The binder, a nanobody, covers a surface formed by two helices and the neighboring strands of a bacterial addiction module toxin of the RelE/StbE family. All structures and outcomes here come from computation, not experiment.

Target sequence: MLKPIHLRLFEKEVVKAKKRGKDIEKLKEVMKLLTLDGPLPPKNRNHKLKGDYVGYWECHIEPDWLLVYKKTETEIIFARTGSHSDLF

Starting nanobody: QVQLVESGGGLVQAGDSLRLSCAASGRISILAAMGWFRQALGKEREFVAVISWDDGSTYYTDSVKGRFTISRDNAKNTVYLQMNSLKPEDTAVYYCARSEIGSGKGSISESEYNYWGQGTQVTVSS

The predicted pose of the binder on its target:
Amino acid sequence: MLKPIHLRLFEKEVVKAKKRGKDIEKLKEVMKLLTLDGPLPPKNRNHKLKGDYVGYWECHIEPDWLLVYKKTETEIIFARTGSHSDLF
Amino acid sequence: QVQLVESGGGLVQAGDSLRLSCAASGRISILAAMGWFRQALGKEREFVAVISWDDGSTYYTDSVKGRFTISRDNAKNTVYLQMNSLKPEDTAVYYCARSEIGSGKGSISESEYNYWGQGTQVTVSS
């Protein structure tokens, strides 16, 4: 089981998502699956990022609600969450 | 880094009340849950109560419903357990715990908790 690390920007973006009426329980469910280092369902469309985010992955909590993270052998770092336009 | 410090334990008689406190050394994330567990002598540690940090929703083990109340003070990063109508079977070491990713039905498994306090003894005499 990976140790979860929440970057400060990620935590601010979670608060923003909650204020917009997003169901934070959906986010927590995906984060727990990732922390257990288990496979994500196909609907989460998990994939590697490129460019400035080399080493990071992106998955979808909802079609326009993204979670950006990075795994090491012992940790999972939750870096960003939000809509495509807010993040990119 | 997170440190959890419990206080408020002691020796009381059946029917009495106690209030436990757990102060966290750092900011508690909106994603977190804070819980209380207890371990009686010779028994496995068991879930007592949990509060979600995002909306303050709570969940209790059946044996304490109606008698115990978990609450929080967000400004102080502190969680409380108000224990009323105490019984001898409530005698245990009480542990505060923090889960970095708390679930909506409450985090009732020890494995969901990343940080633990050292515990505070509660003894209820008949």

Numbering runs sequentially along each chain, not by an antibody scheme. Each trial is compared with the parent sequence, the best design so far.

## Trial 1: I30K

Can lysine replace the binder's CDR1 residue I30, which rests against target V14 and V15? The variant comes out far behind in the prediction, with no reliable pose. A charge probably suits these nonpolar valines poorly.

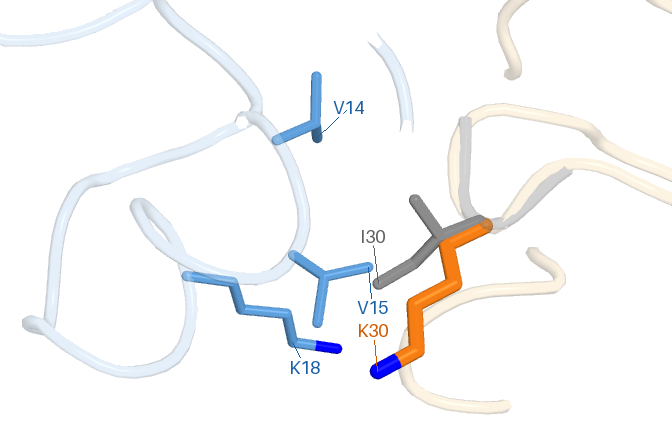
I30K, laid onto the parent's pose near V14, V15 and K18, with the old side chain gray, the new one orange and target residues blue. Only one of the repeated predictions is pictured each time, with dashes for its possible hydrogen bonds; the discussion ignores those that don't recur across predictions.

## Trial 2: I101T

What if I101 in CDR3, packed against target P4, K28, M31 and K32, becomes threonine? The calculation disfavors it. T101 keeps only M31, suggesting that a smaller, polar side chain underfills the site.

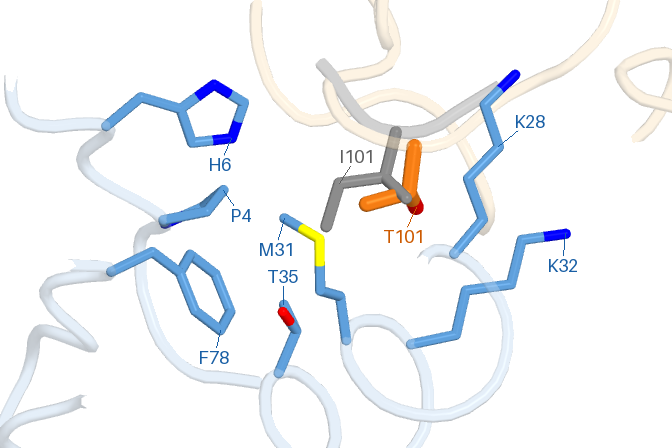
I101T amid target P4, K28, M31 and K32.

## Trial 3: I30L, L31F, Y115F

Binder I30 meets target V14 and V15, L31 meets H6, F10, V14, K28 and M31, and Y115 grazes K3. Can other hydrophobic residues serve? The combination is far inferior by the score and yields no dependable pose. Shape may matter as well as hydrophobicity, though no single change can be blamed.

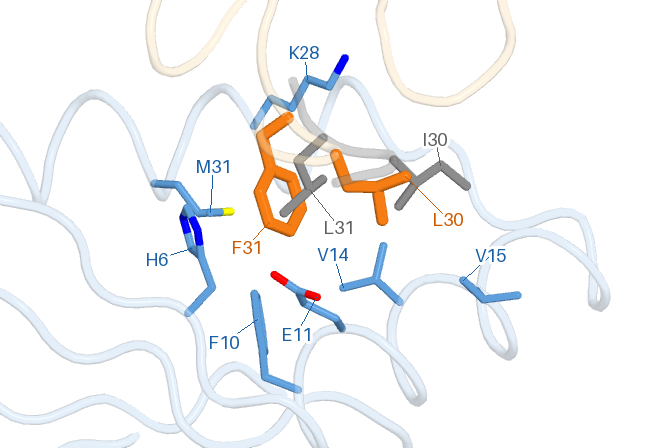
I30L and L31F near target F10, V14, V15 and M31.

## Trial 4: S29K, L31K, G102M

Binder S29 brushes target H6 and E11, L31 lies against F10, V14 and M31, and G102 makes a backbone hydrogen bond to K28. How do two lysines and a methionine fare? They come out far behind in the prediction, with the pose unresolved. Burying a charge at 31 is one plausible cause.

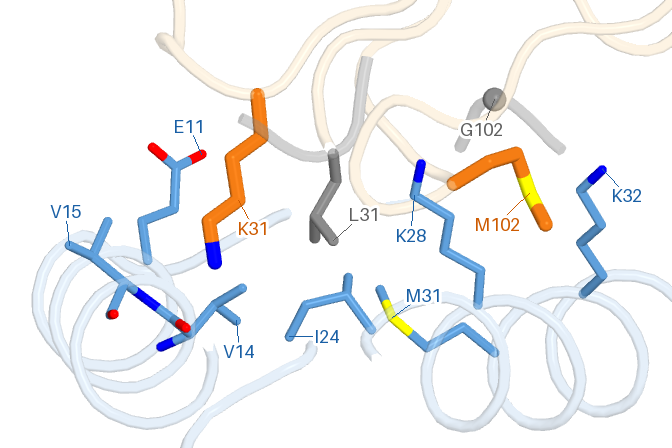
L31K and G102M, laid onto the parent's pose near target V14, K28 and M31.

## Trial 5: R27K, G102L, G104L

What happens when R27, paired with target E11 but near positive R8, changes along with K28-bonded G102 and contact-free G104? The set is inferior by the score. K27 has no lasting contact, L102 keeps the backbone bond, and L104 only skims E25. The lost salt bridge may contribute, while the leucines add little packing.

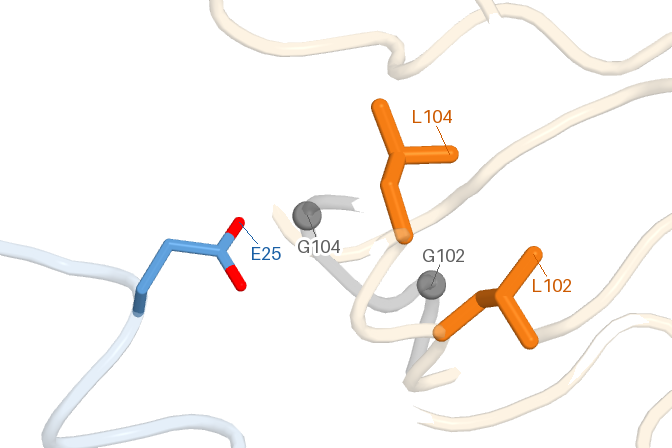
G102L and G104L with target E25.

## Trial 6: G102I

Can isoleucine alone replace G102, whose backbone bonds to target K28? The calculation strongly disfavors it and finds no credible pose. The loop may need glycine's flexibility or small size.

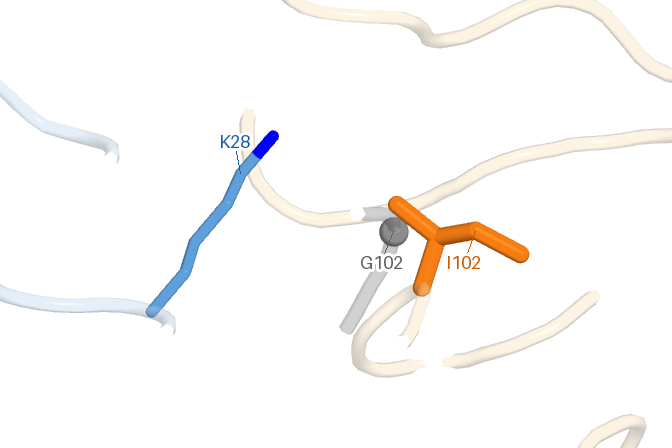
G102I beside target K28.

## Trial 7: S103F, S107T

In CDR3, S103 lightly touches target E25 and K32, while S107 has no regular partner. What do phenylalanine and threonine bring? The pair comes out ahead in the prediction and becomes the parent sequence. F103 lies against K28, E29 and K32, plausibly covering their hydrocarbon stems, while T107 makes no steady contact. Binder D54 also shifts its salt bridge from K28 to K18.

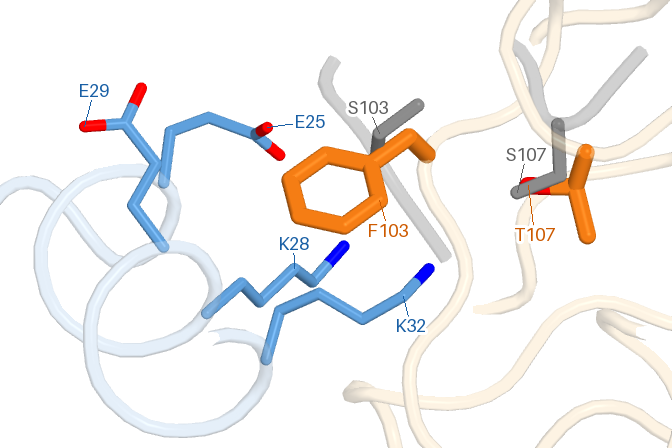
S103F and S107T with target E25, K28, E29 and K32.

## Trial 8: E100S

Can serine stand in for E100, which packs against target P4? The variant is far inferior by the score, and its pose is uncertain. Serine may be too short to cover the proline or support the loop.

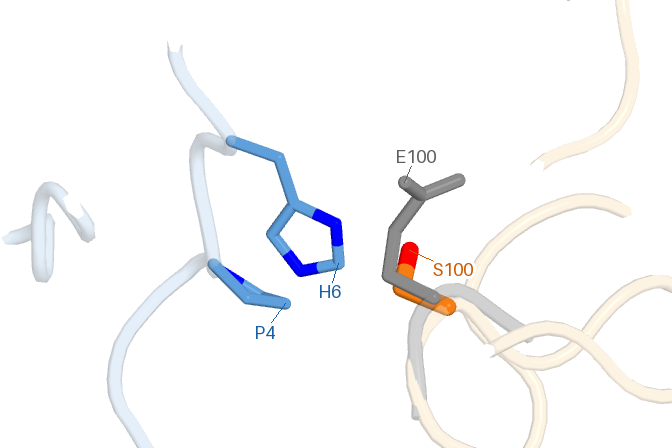
E100S near target P4 and H6.

## Trial 9: Y115G

Binder Y115 now rests on target K3, so what follows from removing its side chain? The design falls far behind in the prediction. G115 loses that contact, and binder I101 leaves P4, suggesting that the ring also helps position CDR3.

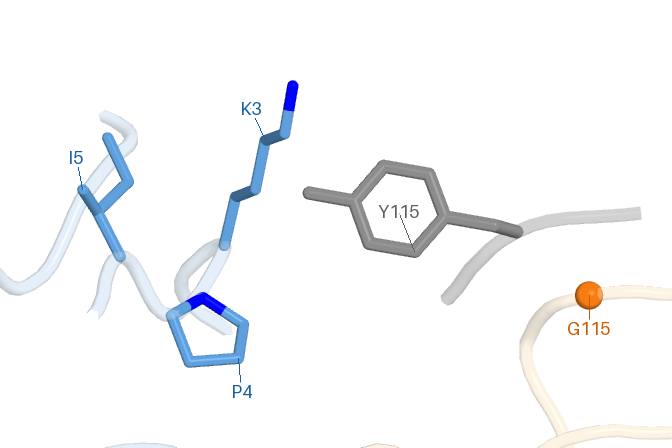
Y115G near target K3, P4 and I5.

## Trial 10: S111A

Does it matter if S111, which just reaches target M1, becomes alanine? The score is about level, and the parent sequence stays. A111 touches M1 just as lightly, so the hydroxyl seems to contribute little.

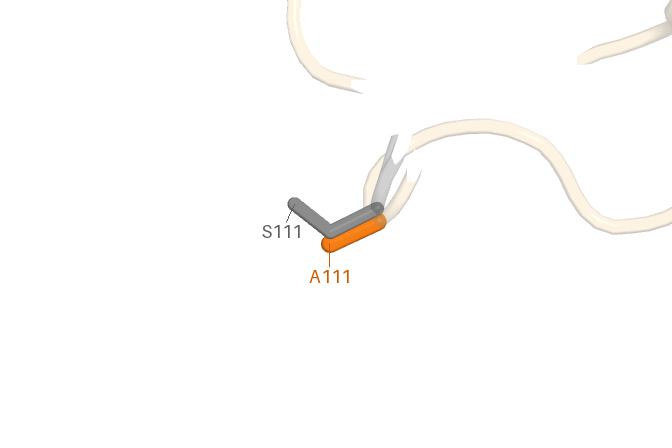
S111A, with no target residue close enough to draw.

## Trial 11: R27K, S29Y, S57T

Binder R27 now lies against the like-charged target R8, S29 brushes H6 and E11, and S57 in CDR2 has no steady contact. How does changing all three fare? The calculation favors the set, and it is carried forward.

K27 forms a salt bridge with E11. Y29 packs against I5, H6 and E11 and hydrogen-bonds to the H6 backbone, while T57 stays clear. Binder I30 and E100 gain backbone hydrogen bonds to E11 and H6, respectively. This network probably explains the gain. K27 lacked its bridge in trial 5, so its value may depend on its neighbors.

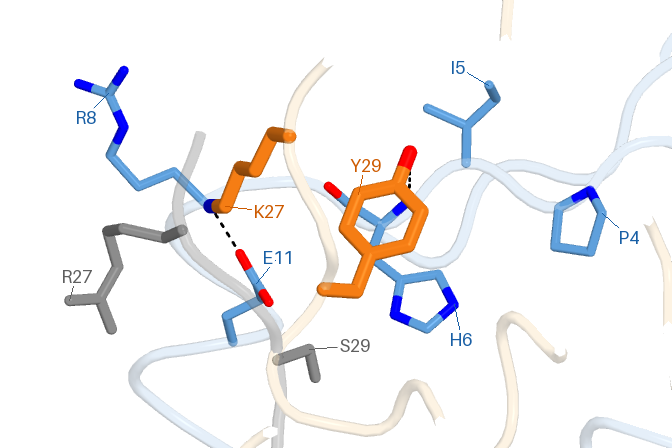
S29Y and R27K with target I5, H6, R8 and E11.

## Trial 12: Y29F, I30G, N114D

What if Y29 loses its hydroxyl at target H6, I30 loses its side chain at E11 and V14, and N114, grazing M1 and P4, turns acidic? The result is far inferior by the score, with no trustworthy pose. Removing a hydrogen-bonding group and hydrophobic bulk together may unseat CDR1, but the effects cannot be separated.

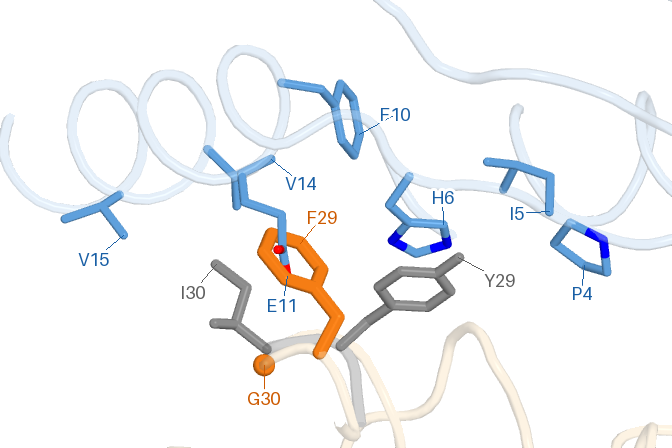
Y29F and I30G, laid onto the parent's pose near target H6, E11 and V14.

## Trial 13: S99A, G104D, N114L

Binder S99 has no lasting contact, G104 skims target E25, and N114 grazes M1 and P4. What do these CDR3 changes do? Together they are superior by the score and enter the parent sequence. D104 forms a salt bridge with K28 and a backbone hydrogen bond to E25, L114 packs against K3, and A99 makes no steady contact. These additions may outweigh the repulsion between D104 and E25.

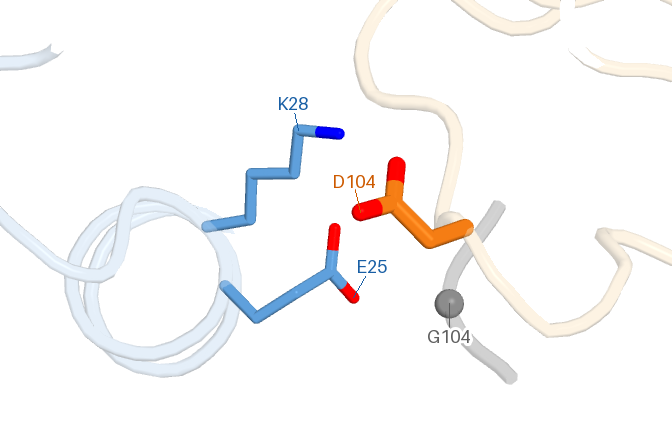
G104D with target E25 and K28.

## Trial 14: D54N, F103I

Can the binder give up both D54's salt bridge to target K18 and F103's ring against K28, E29 and K32? The calculation heavily disfavors this. N54 loses contact, I103 turns up at K18, and binder D104 leaves E25. The binder appears to shift, perhaps because two anchors go at once.

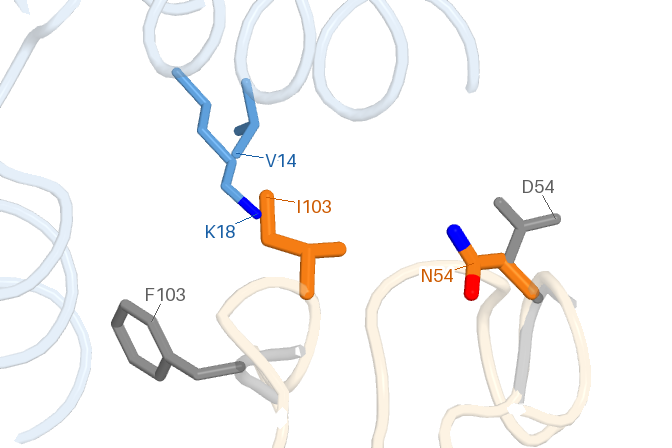
F103I and D54N near target V14 and K18, with the old binder laid onto the new pose.

## Trial 15: Y29S

What if Y29, spanning target I5, H6 and E11, reverts to serine? It comes out far behind in the prediction. S29 hydrogen-bonds to E11, but the ring's packing disappears, as do the links from binder K27 and I30 to E11. This lone change suggests that tyrosine organizes the surrounding CDR1 contacts.

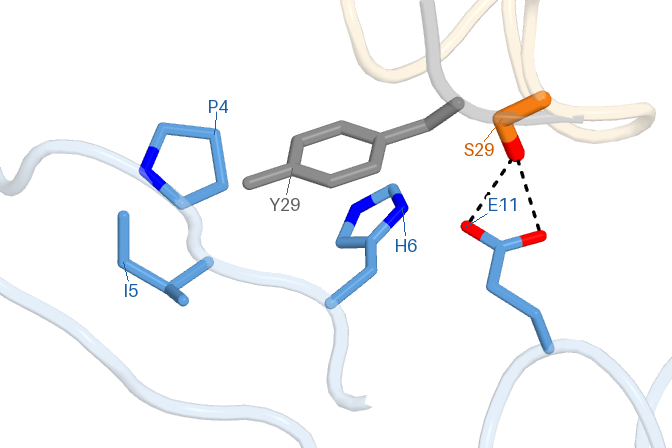
Y29S near target I5, H6 and E11.

## Trial 16: K27R, Y29S, F103L

Binder K27 pairs with target E11, Y29 covers I5, H6 and E11, and F103 covers K28, E29 and K32. How do two reversions and a leucine compare? They are far inferior by the score. R27 sits near positive R8 and S29 makes only glancing contact, while L103 retains the phenylalanine's partners. Given trial 15, losing tyrosine could be explanation enough.

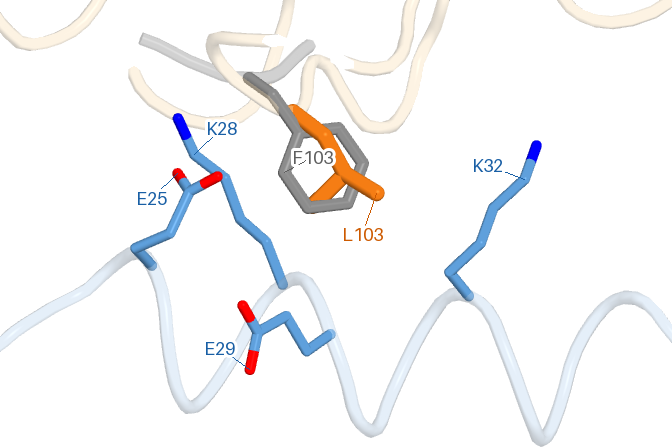
F103L with target E25, K28, E29 and K32.

## Trial 17: K105V

Does valine make a difference at K105, a CDR3 residue with no steady target contact? It comes out ahead in the prediction and is kept. V105 has no lasting contact either, but binder S52 gains a hydrogen bond to K28, and D54 moves its salt bridge from K18 to K28. The effect looks indirect, perhaps through loop shape or less positive charge near a lysine-rich surface.

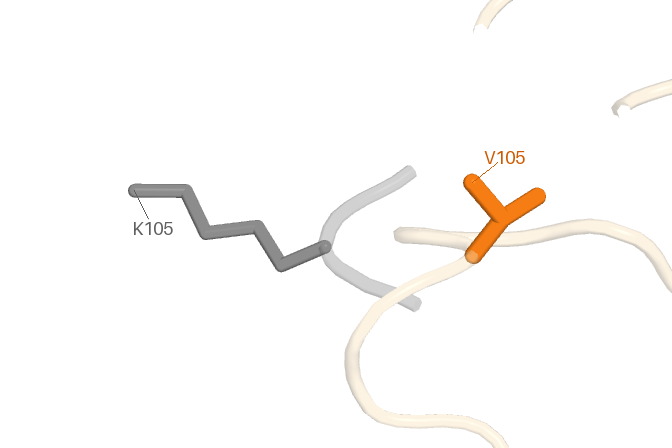
K105V, with the old binder laid onto the new pose and no target residue close enough to draw.

## Trial 18: L31F, G102P, E112A

Binder L31 packs against target F10, V14, K28 and M31, G102 bonds to K28, and E112 touches M1 and pairs with K32. What happens when all three change? The calculation strongly disfavors the result. F31 trades F10 for I24 and L27, P102 packs against K28 and K32 without the backbone bond, and A112 loses the salt bridge. The new packing apparently cannot repay the lost polar contacts.

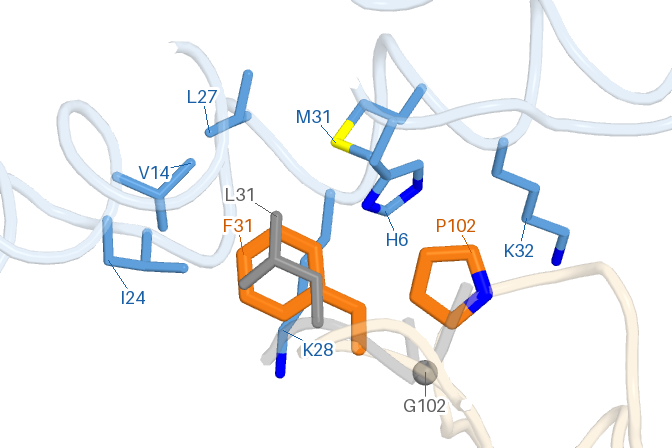
L31F and G102P near target V14, I24, L27, K28 and K32.

## Trial 19: S52N

Can asparagine take over the hydrogen bond from S52 in CDR2 to target K28? The change is inferior by the score. N52 hardly reaches K28, and binder G102 switches its backbone bond from K28 to K32. The larger side chain probably disturbs the arrangement around K28.

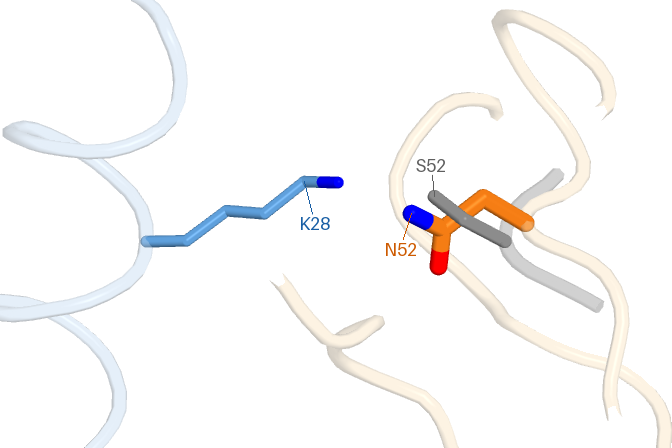
S52N beside target K28.

## What the target wants

The best design comes from trial 17 and carries R27K, S29Y, S57T, S99A, S103F, G104D, K105V, S107T and N114L. It comes out far ahead of the start in the prediction, with a confidently modelled interface.

Final sequence: QVQLVESGGGLVQAGDSLRLSCAASGKIYILAAMGWFRQALGKEREFVAVISWDDGTTYYTDSVKGRFTISRDNAKNTVYLQMNSLKPEDTAVYYCARAEIGFDVGTISESEYLYWGQGTQVTVSS

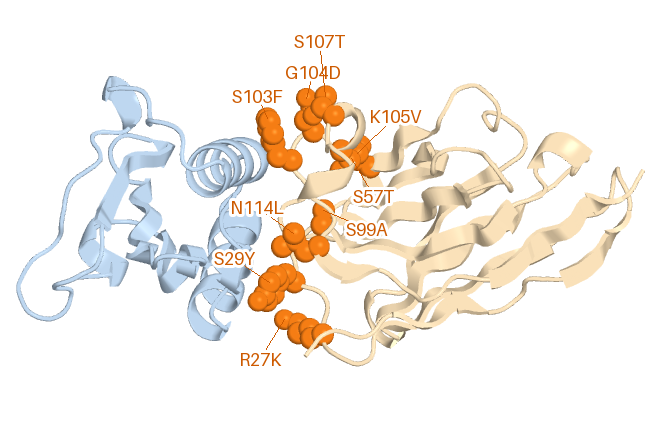
The final complex, with the target pale blue, the binder pale orange and side chains that differ from the start as orange spheres.

The predictions favor a hydrophobic center, with binder I30 on target V14, L31 on F10, V14 and M31, and I101 reaching P4, M31, T35 and F78. Around it they favor aromatic rings: Y29 along I5 and H6, F103 across the stems of K28, E29 and K32, and Y115 toward K3.

The favored designs also match the target's charges, placing binder K27 at E11, D54 at K28 and E112 at K32. Small S52 and G102 supply hydrogen bonds to K28, and E100 covers P4.

The calculations argue against lysine in the hydrophobic center, shrinking residues 29, 100, 101 or 115, and replacing G102. Position 111 tolerates alanine, while position 105 shows that a residue without target contacts can still affect predicted binding.